The target is the plasmid stabilization system protein from Terriglobus roseus.

Target sequence: MAFPIELTRRAERDLAHIAKFVEVQLHQAASDWFVGLTDTILSLRHLPKRGSLVAGKSGRRQLFYGSKPHVYKVIYVVNDTAGKVTILQVRHGARRPIR

Starting nanobody, numbered sequentially along the chain: QVQLVESGGGLVQPGGSLRLSCAASRSLSPRDLMGWYRQAPGKERESVASHVGRREPVYADSVKGRFTISRDNAKNTVYLQMNSLKPEDTAVYYCTTVKSIYQPDSWGQGTQVTVSS

Every structure and binding effect described here was computed rather than measured.

## Trial 1

The binder received M34L+R55N+I101W+D105E. M34 had no steady contact, while R55 touched target D39 and hydrogen-bonded to T40, close to the like-charged R50. In CDR3, I101 packed against target I5, L7 and L42, and D105 formed a salt bridge with R45.

The variant, set against the start, was predicted to be a stronger binder and became the running best. W101 added packing on target I41 and a backbone hydrogen bond with I5. N55 kept the T40 bond, E105 reached A2 and H46, and L34 grazed H46. Fuller hydrophobic packing and less repulsion may both have helped, but no mutation was isolated.

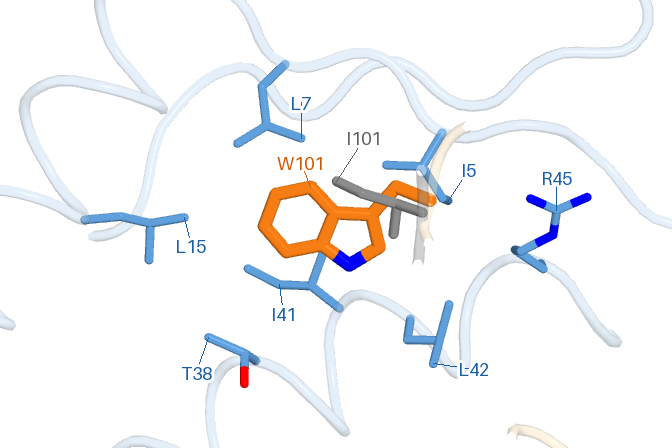
I101W (old side chain gray, new orange) with target residues in blue, including I5, L7, I41 and L42. Only one of the repeated predictions is pictured each time, with dashes for its possible hydrogen bonds; the text counts only contacts that most of the models share.

## Trial 2

Next came G35F+N55Y+Y59F+Y102K. Binder N55 hydrogen-bonded to target T40; G35 only brushed H46, Y59 brushed L47, and Y102 brushed I5 and R45.

Predicted binding deteriorated sharply versus the running best. No reliable complex emerged, so the cause could not be traced among the mutations.

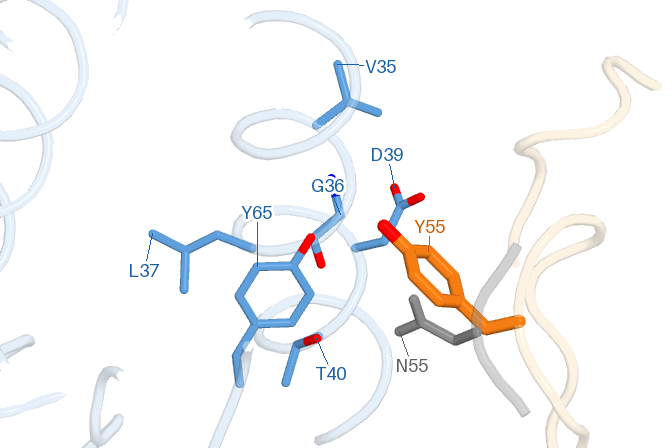
N55Y laid onto the earlier pose, near target D39, T40 and Y65.

## Trial 3

V58W replaced a CDR2 valine that rested against target L47 and R50.

It would seem that V58W left predicted affinity far lower. The variant had no dependable pose, perhaps because tryptophan was too bulky for this spot.

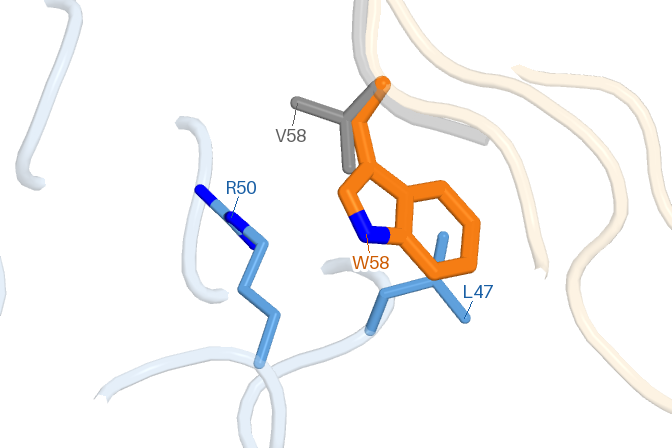
V58W laid onto the earlier pose, beside target L47 and R50.

## Trial 4

G35D put an acid in place of the CDR1 glycine lying just within reach of target H46.

Set against the running best, the variant was a much weaker binder in the model, with no settled pose. The glycine may have left room that a side chain would take away.

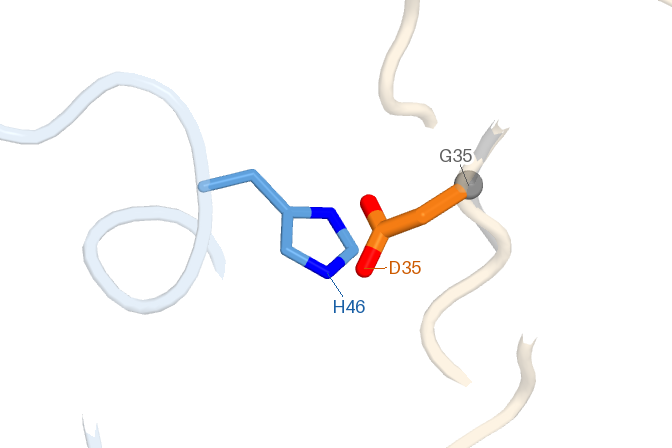
G35D laid onto the earlier pose, beside target H46.

## Trial 5

L34T changed a CDR1 leucine that only grazed target H46.

Computed binding held steady, and the running best was retained. T34 made no lasting contact, and hydrogen bonds elsewhere were reshuffled, with gains and losses. The leucine's light touch probably contributed little.

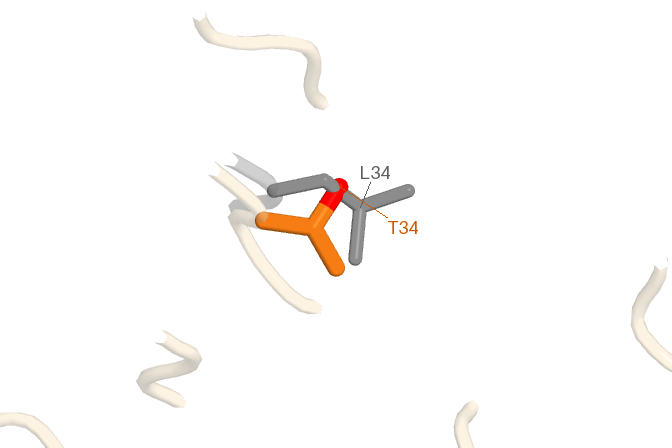
L34T, with no target residue close enough to be drawn.

## Trial 6

G35K placed a positive charge at the glycine bordering target H46.

The mutation appeared to leave predicted affinity far lower, without a credible pose. Since both charges fared alike, lack of space or a need for glycine's backbone flexibility seemed the likelier explanation.

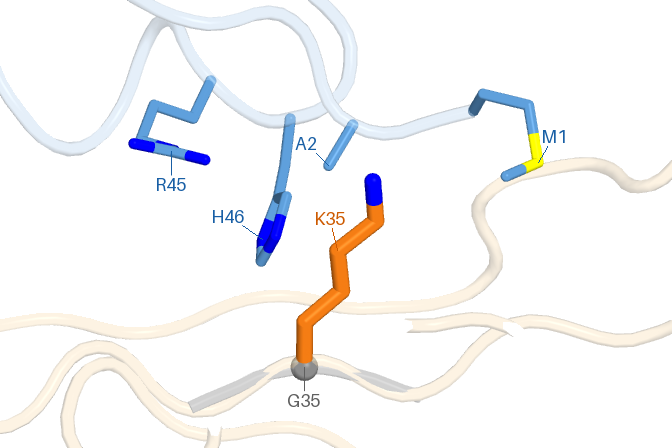
G35K laid onto the earlier pose, near target M1, A2, R45 and H46.

## Trial 7

N55A+E105S shortened two polar side chains. Binder N55 had hydrogen-bonded to target T40, and E105 had packed against A2 and bonded to H46.

The variant was expected to bind much more weakly than the running best, and it could not be placed with confidence. Losing either polar contact, or both, may have been responsible.

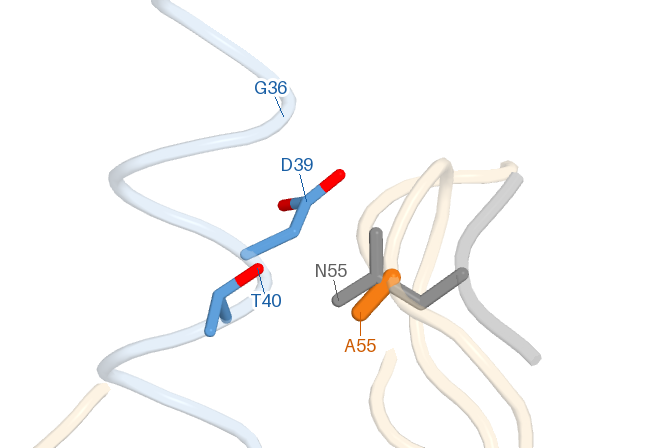
N55A near target G36, D39 and T40.

## Trial 8

Q103E altered a CDR3 residue whose backbone hydrogen-bonded to target R45.

Modelled binding improved, and this became the running best. E103 kept the same backbone bond, so the contacts did not explain the gain. Longer-range attraction between the acid and the arginine was one possibility.

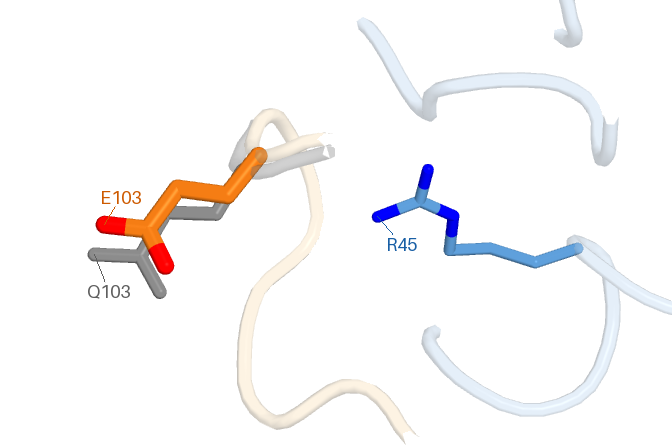
Q103E beside target R45.

## Trial 9

V58A trimmed the valine lying against target L47 and R50.

Predicted affinity seemed to stay where it was, and the mutation was not kept. A58 still touched target R50 but no longer L47, and binder W101 lost its backbone bond to R45. Position 58 apparently tolerated shrinking far better than enlargement.

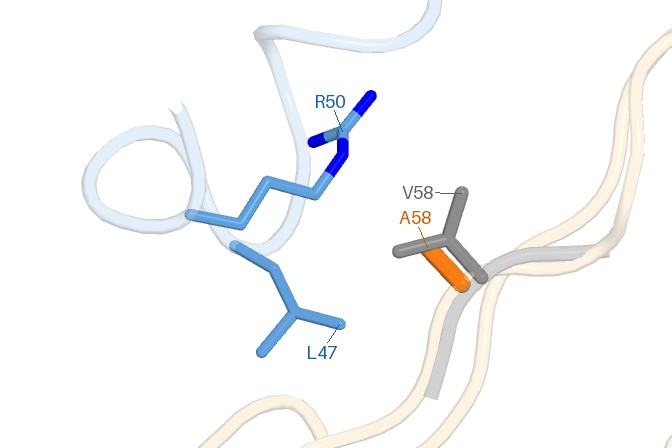
V58A beside target L47 and R50.

## Trial 10

This trial combined V52I+V58A+W101L+E105D. Binder V52 touched target D39, and V58 touched L47 and R50. W101 covered I5, L7, I41 and L42, with backbone bonds to I5 and R45, while E105 engaged A2 and H46.

Set against the running best, the variant was a weaker binder by prediction. I52 added target L42, A58 kept R50, and D105 switched to a salt bridge with R45. L101 touched only I5 and L42, and the backbone bonds at binder positions 100, 101 and 103 disappeared. A loosened CDR3 was a plausible cause.

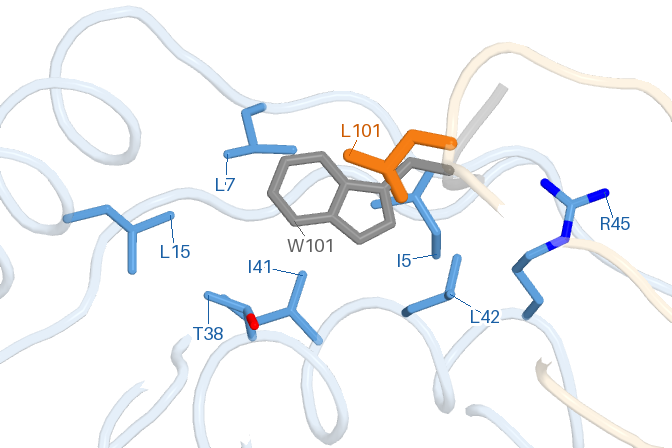
W101L among target I5, L7, I41, L42 and R45.

## Trial 11

V58A+S100G paired the trim beside target L47 and R50 with a change to the CDR3 serine whose backbone bonded to R45.

Computed binding improved over the running best, and both mutations were carried forward. G100 kept the backbone bond to target R45, though W101 lost its own; A58 touched R50, V52 gained S43, and E105 gained a bond to the A2 backbone. V58A alone had been neutral, which pointed to S100G or the combination. Glycine may have let the loop settle more comfortably.

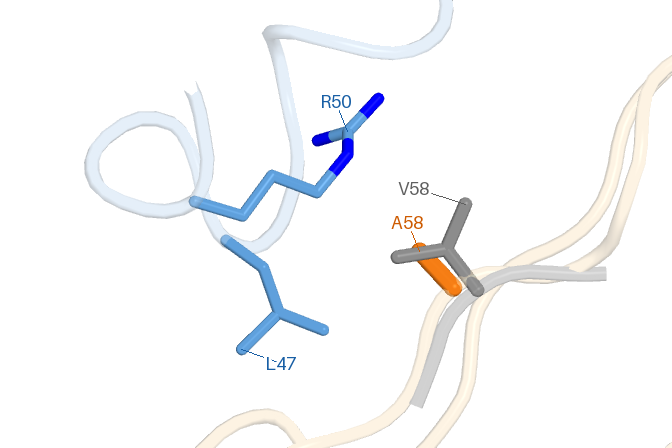
V58A next to target L47 and R50.

## Trial 12

Y102R replaced a CDR3 tyrosine packed against target I5.

The mutation seemed to leave modelled affinity where it was and was not adopted. R102 only skimmed target P4, I5, E6 and R45, suggesting that the aromatic ring was dispensable.

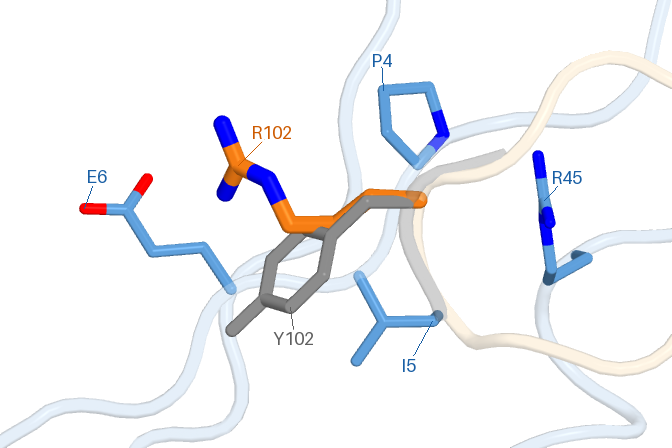
Y102R near target P4, I5, E6 and R45.

## Trial 13

L33V+L34Y changed adjacent CDR1 leucines. L33 sat against target L42, R45 and H46, whereas L34 barely reached H46.

The variant was predicted to be a weaker binder than the running best. V33 retained only target L42, and Y34 still just grazed H46. Valine's shorter reach was the likelier cause, though it was not tested alone.

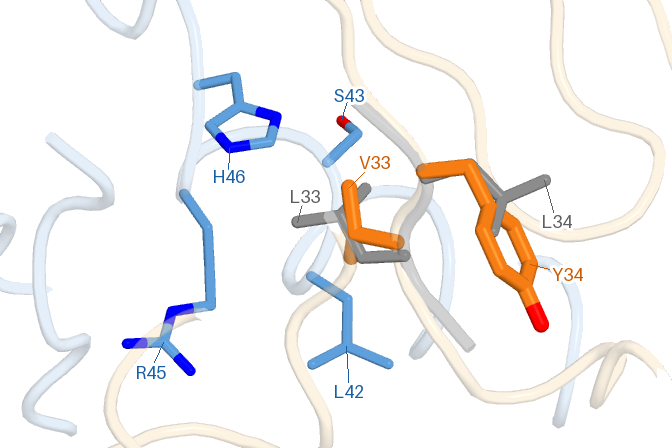
L33V+L34Y near target L42, S43, R45 and H46.

## Trial 14

The mutations were R31G+L33M+R54S+G100D. Binder R31 touched target V35 and formed a salt bridge with D39, and R54 lay loosely by D32 and D39. L33 packed against L42, R45 and H46, and the G100 backbone bonded to R45.

Predicted binding fell steeply versus the running best, with no trustworthy pose. Removing arginines that faced target acids may have contributed.

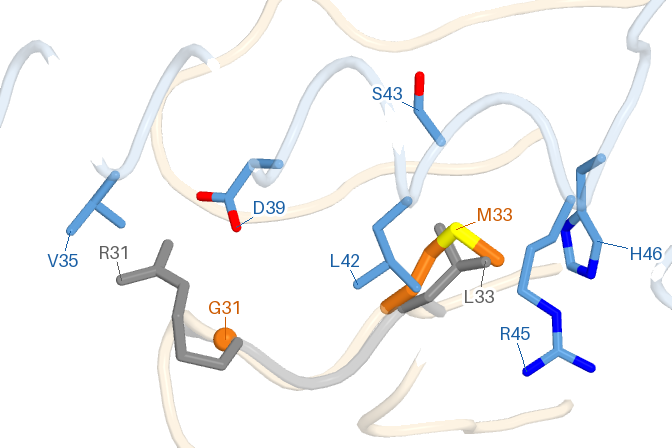
L33M and R31G near target V35, D39, L42, R45 and H46.

## Trial 15

G35R+T96Q+G100A+W101Q followed. Binder G35 and T96 brushed target H46, G100 bonded to R45, and W101 covered the hydrophobic patch of I5, L7, I41 and L42.

It would seem that the set left computed affinity far lower, and no convincing complex formed. Filling position 35 or putting a polar glutamine on that patch could each have been enough.

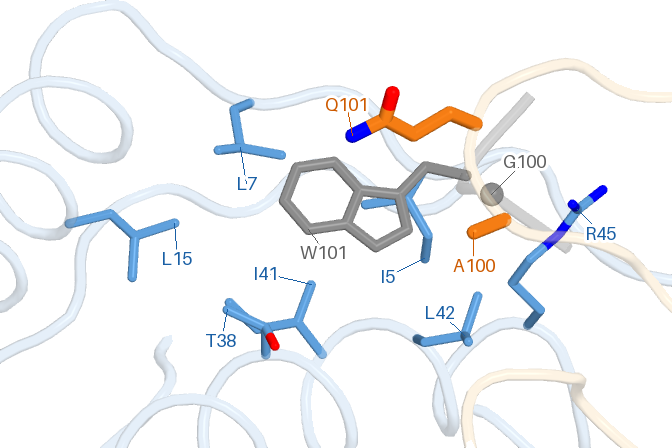
W101Q and G100A laid onto the earlier pose, near target I5, L7, I41, L42 and R45.

## Trial 16

In L33M+L34M+S50L+W101L, the original residues at binder positions 33, 34 and 50 all met target H46, with S50 hydrogen-bonding to it. L33 also touched L42 and R45, and W101 occupied the hydrophobic patch.

Against the running best, this was a far weaker binder in the model, and its pose was uncertain. Leucine could neither supply the serine's hydroxyl nor span the tryptophan's area, and either shortfall may have mattered.

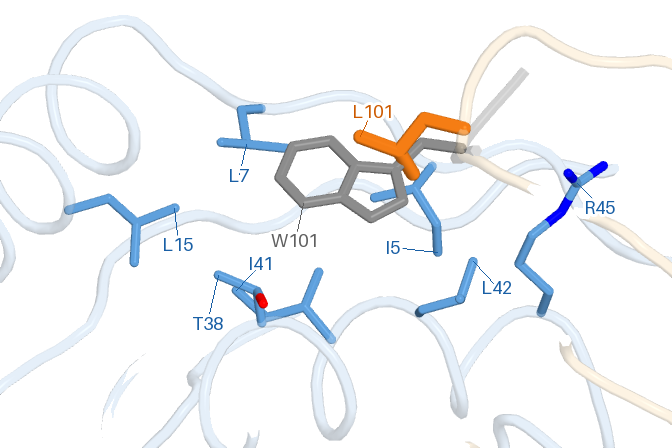
W101L laid onto the earlier pose, among target I5, L7, I41 and L42.

## Trial 17

V98D+Y102S changed two CDR3 residues: V98 lightly touched target R45, and Y102 rested on I5.

Modelled binding deteriorated greatly versus the running best. D98 formed a salt bridge with target R45, but S102 made only glancing contacts, and binder S50 and E105 lost their hydrogen bonds to H46. The new charge pair apparently could not offset those losses.

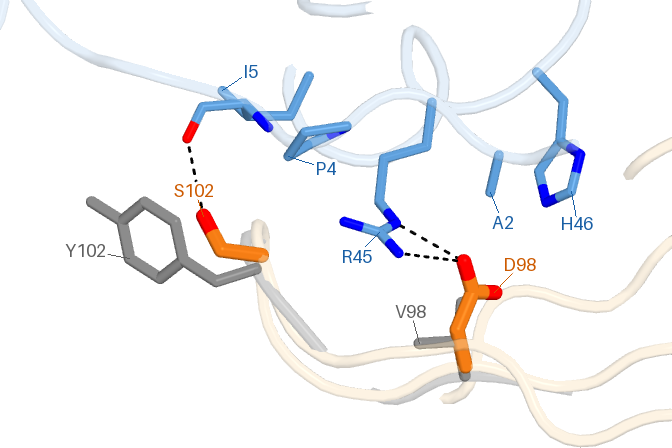
Y102S and V98D near target P4, I5, R45 and H46.

## Trial 18

This trial made R31T+L34V+R54S+N55P. Binder R31 touched target V35 and paired with D39, L34 grazed H46, R54 grazed D32 and D39, and N55 touched D39 and bonded to T40.

The set appeared to leave predicted affinity much lower. T31, V34 and S54 barely met the target, and P55 packed against D39 and T40 without a hydrogen bond. Losing both the salt bridge and that bond was a likely reason.

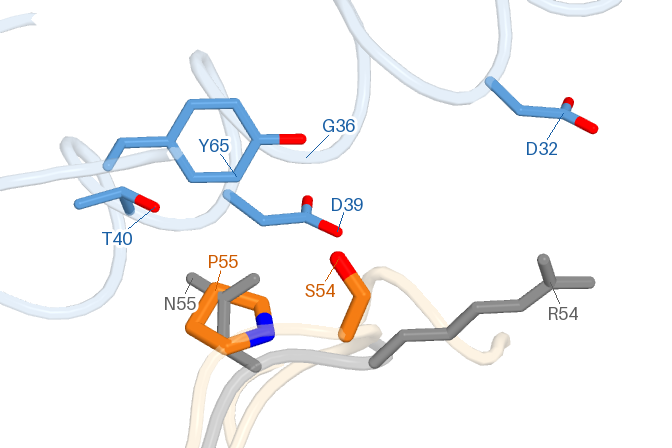
N55P and R54S near target D32, G36, D39 and T40.

## The best design

The overall best came from trial 11 and carried M34L+R55N+V58A+S100G+I101W+Q103E+D105E. It had a confidently modelled interface and was predicted to bind far better than the start.

Final sequence: QVQLVESGGGLVQPGGSLRLSCAASRSLSPRDLLGWYRQAPGKERESVASHVGRNEPAYADSVKGRFTISRDNAKNTVYLQMNSLKPEDTAVYYCTTVKGWYEPESWGQGTQVTVSS

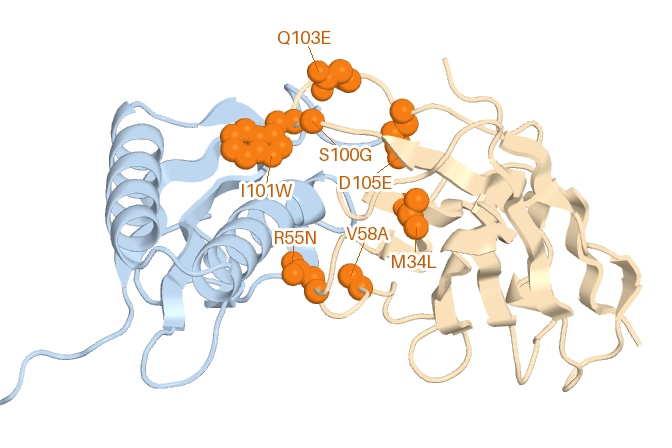
The final complex, with the target pale blue, the binder pale orange and the mutated side chains as orange spheres.

## What the target wants

The predictions favor a large aromatic residue at binder position 101, covering target I5, L7, I41 and L42, and leucine at 33, reaching L42, R45 and H46. Around target R45, they favor backbone hydrogen bonds from G100 and E103. Target H46 is served by hydrogen bonds from S50, E105 and framework Y37, while D39 and T40 suit a positive R31 and a polar N55. Most of these preferences rest on combined mutations and remain inferences.

Binder position 58 should stay small, and positions 34 and 102 allow some variation. The predictions argue against a side chain at 35, bulk at 58, stripping the arginines that face the target's acids, and gaining a salt bridge to R45 at the expense of the hydrogen bonds to H46.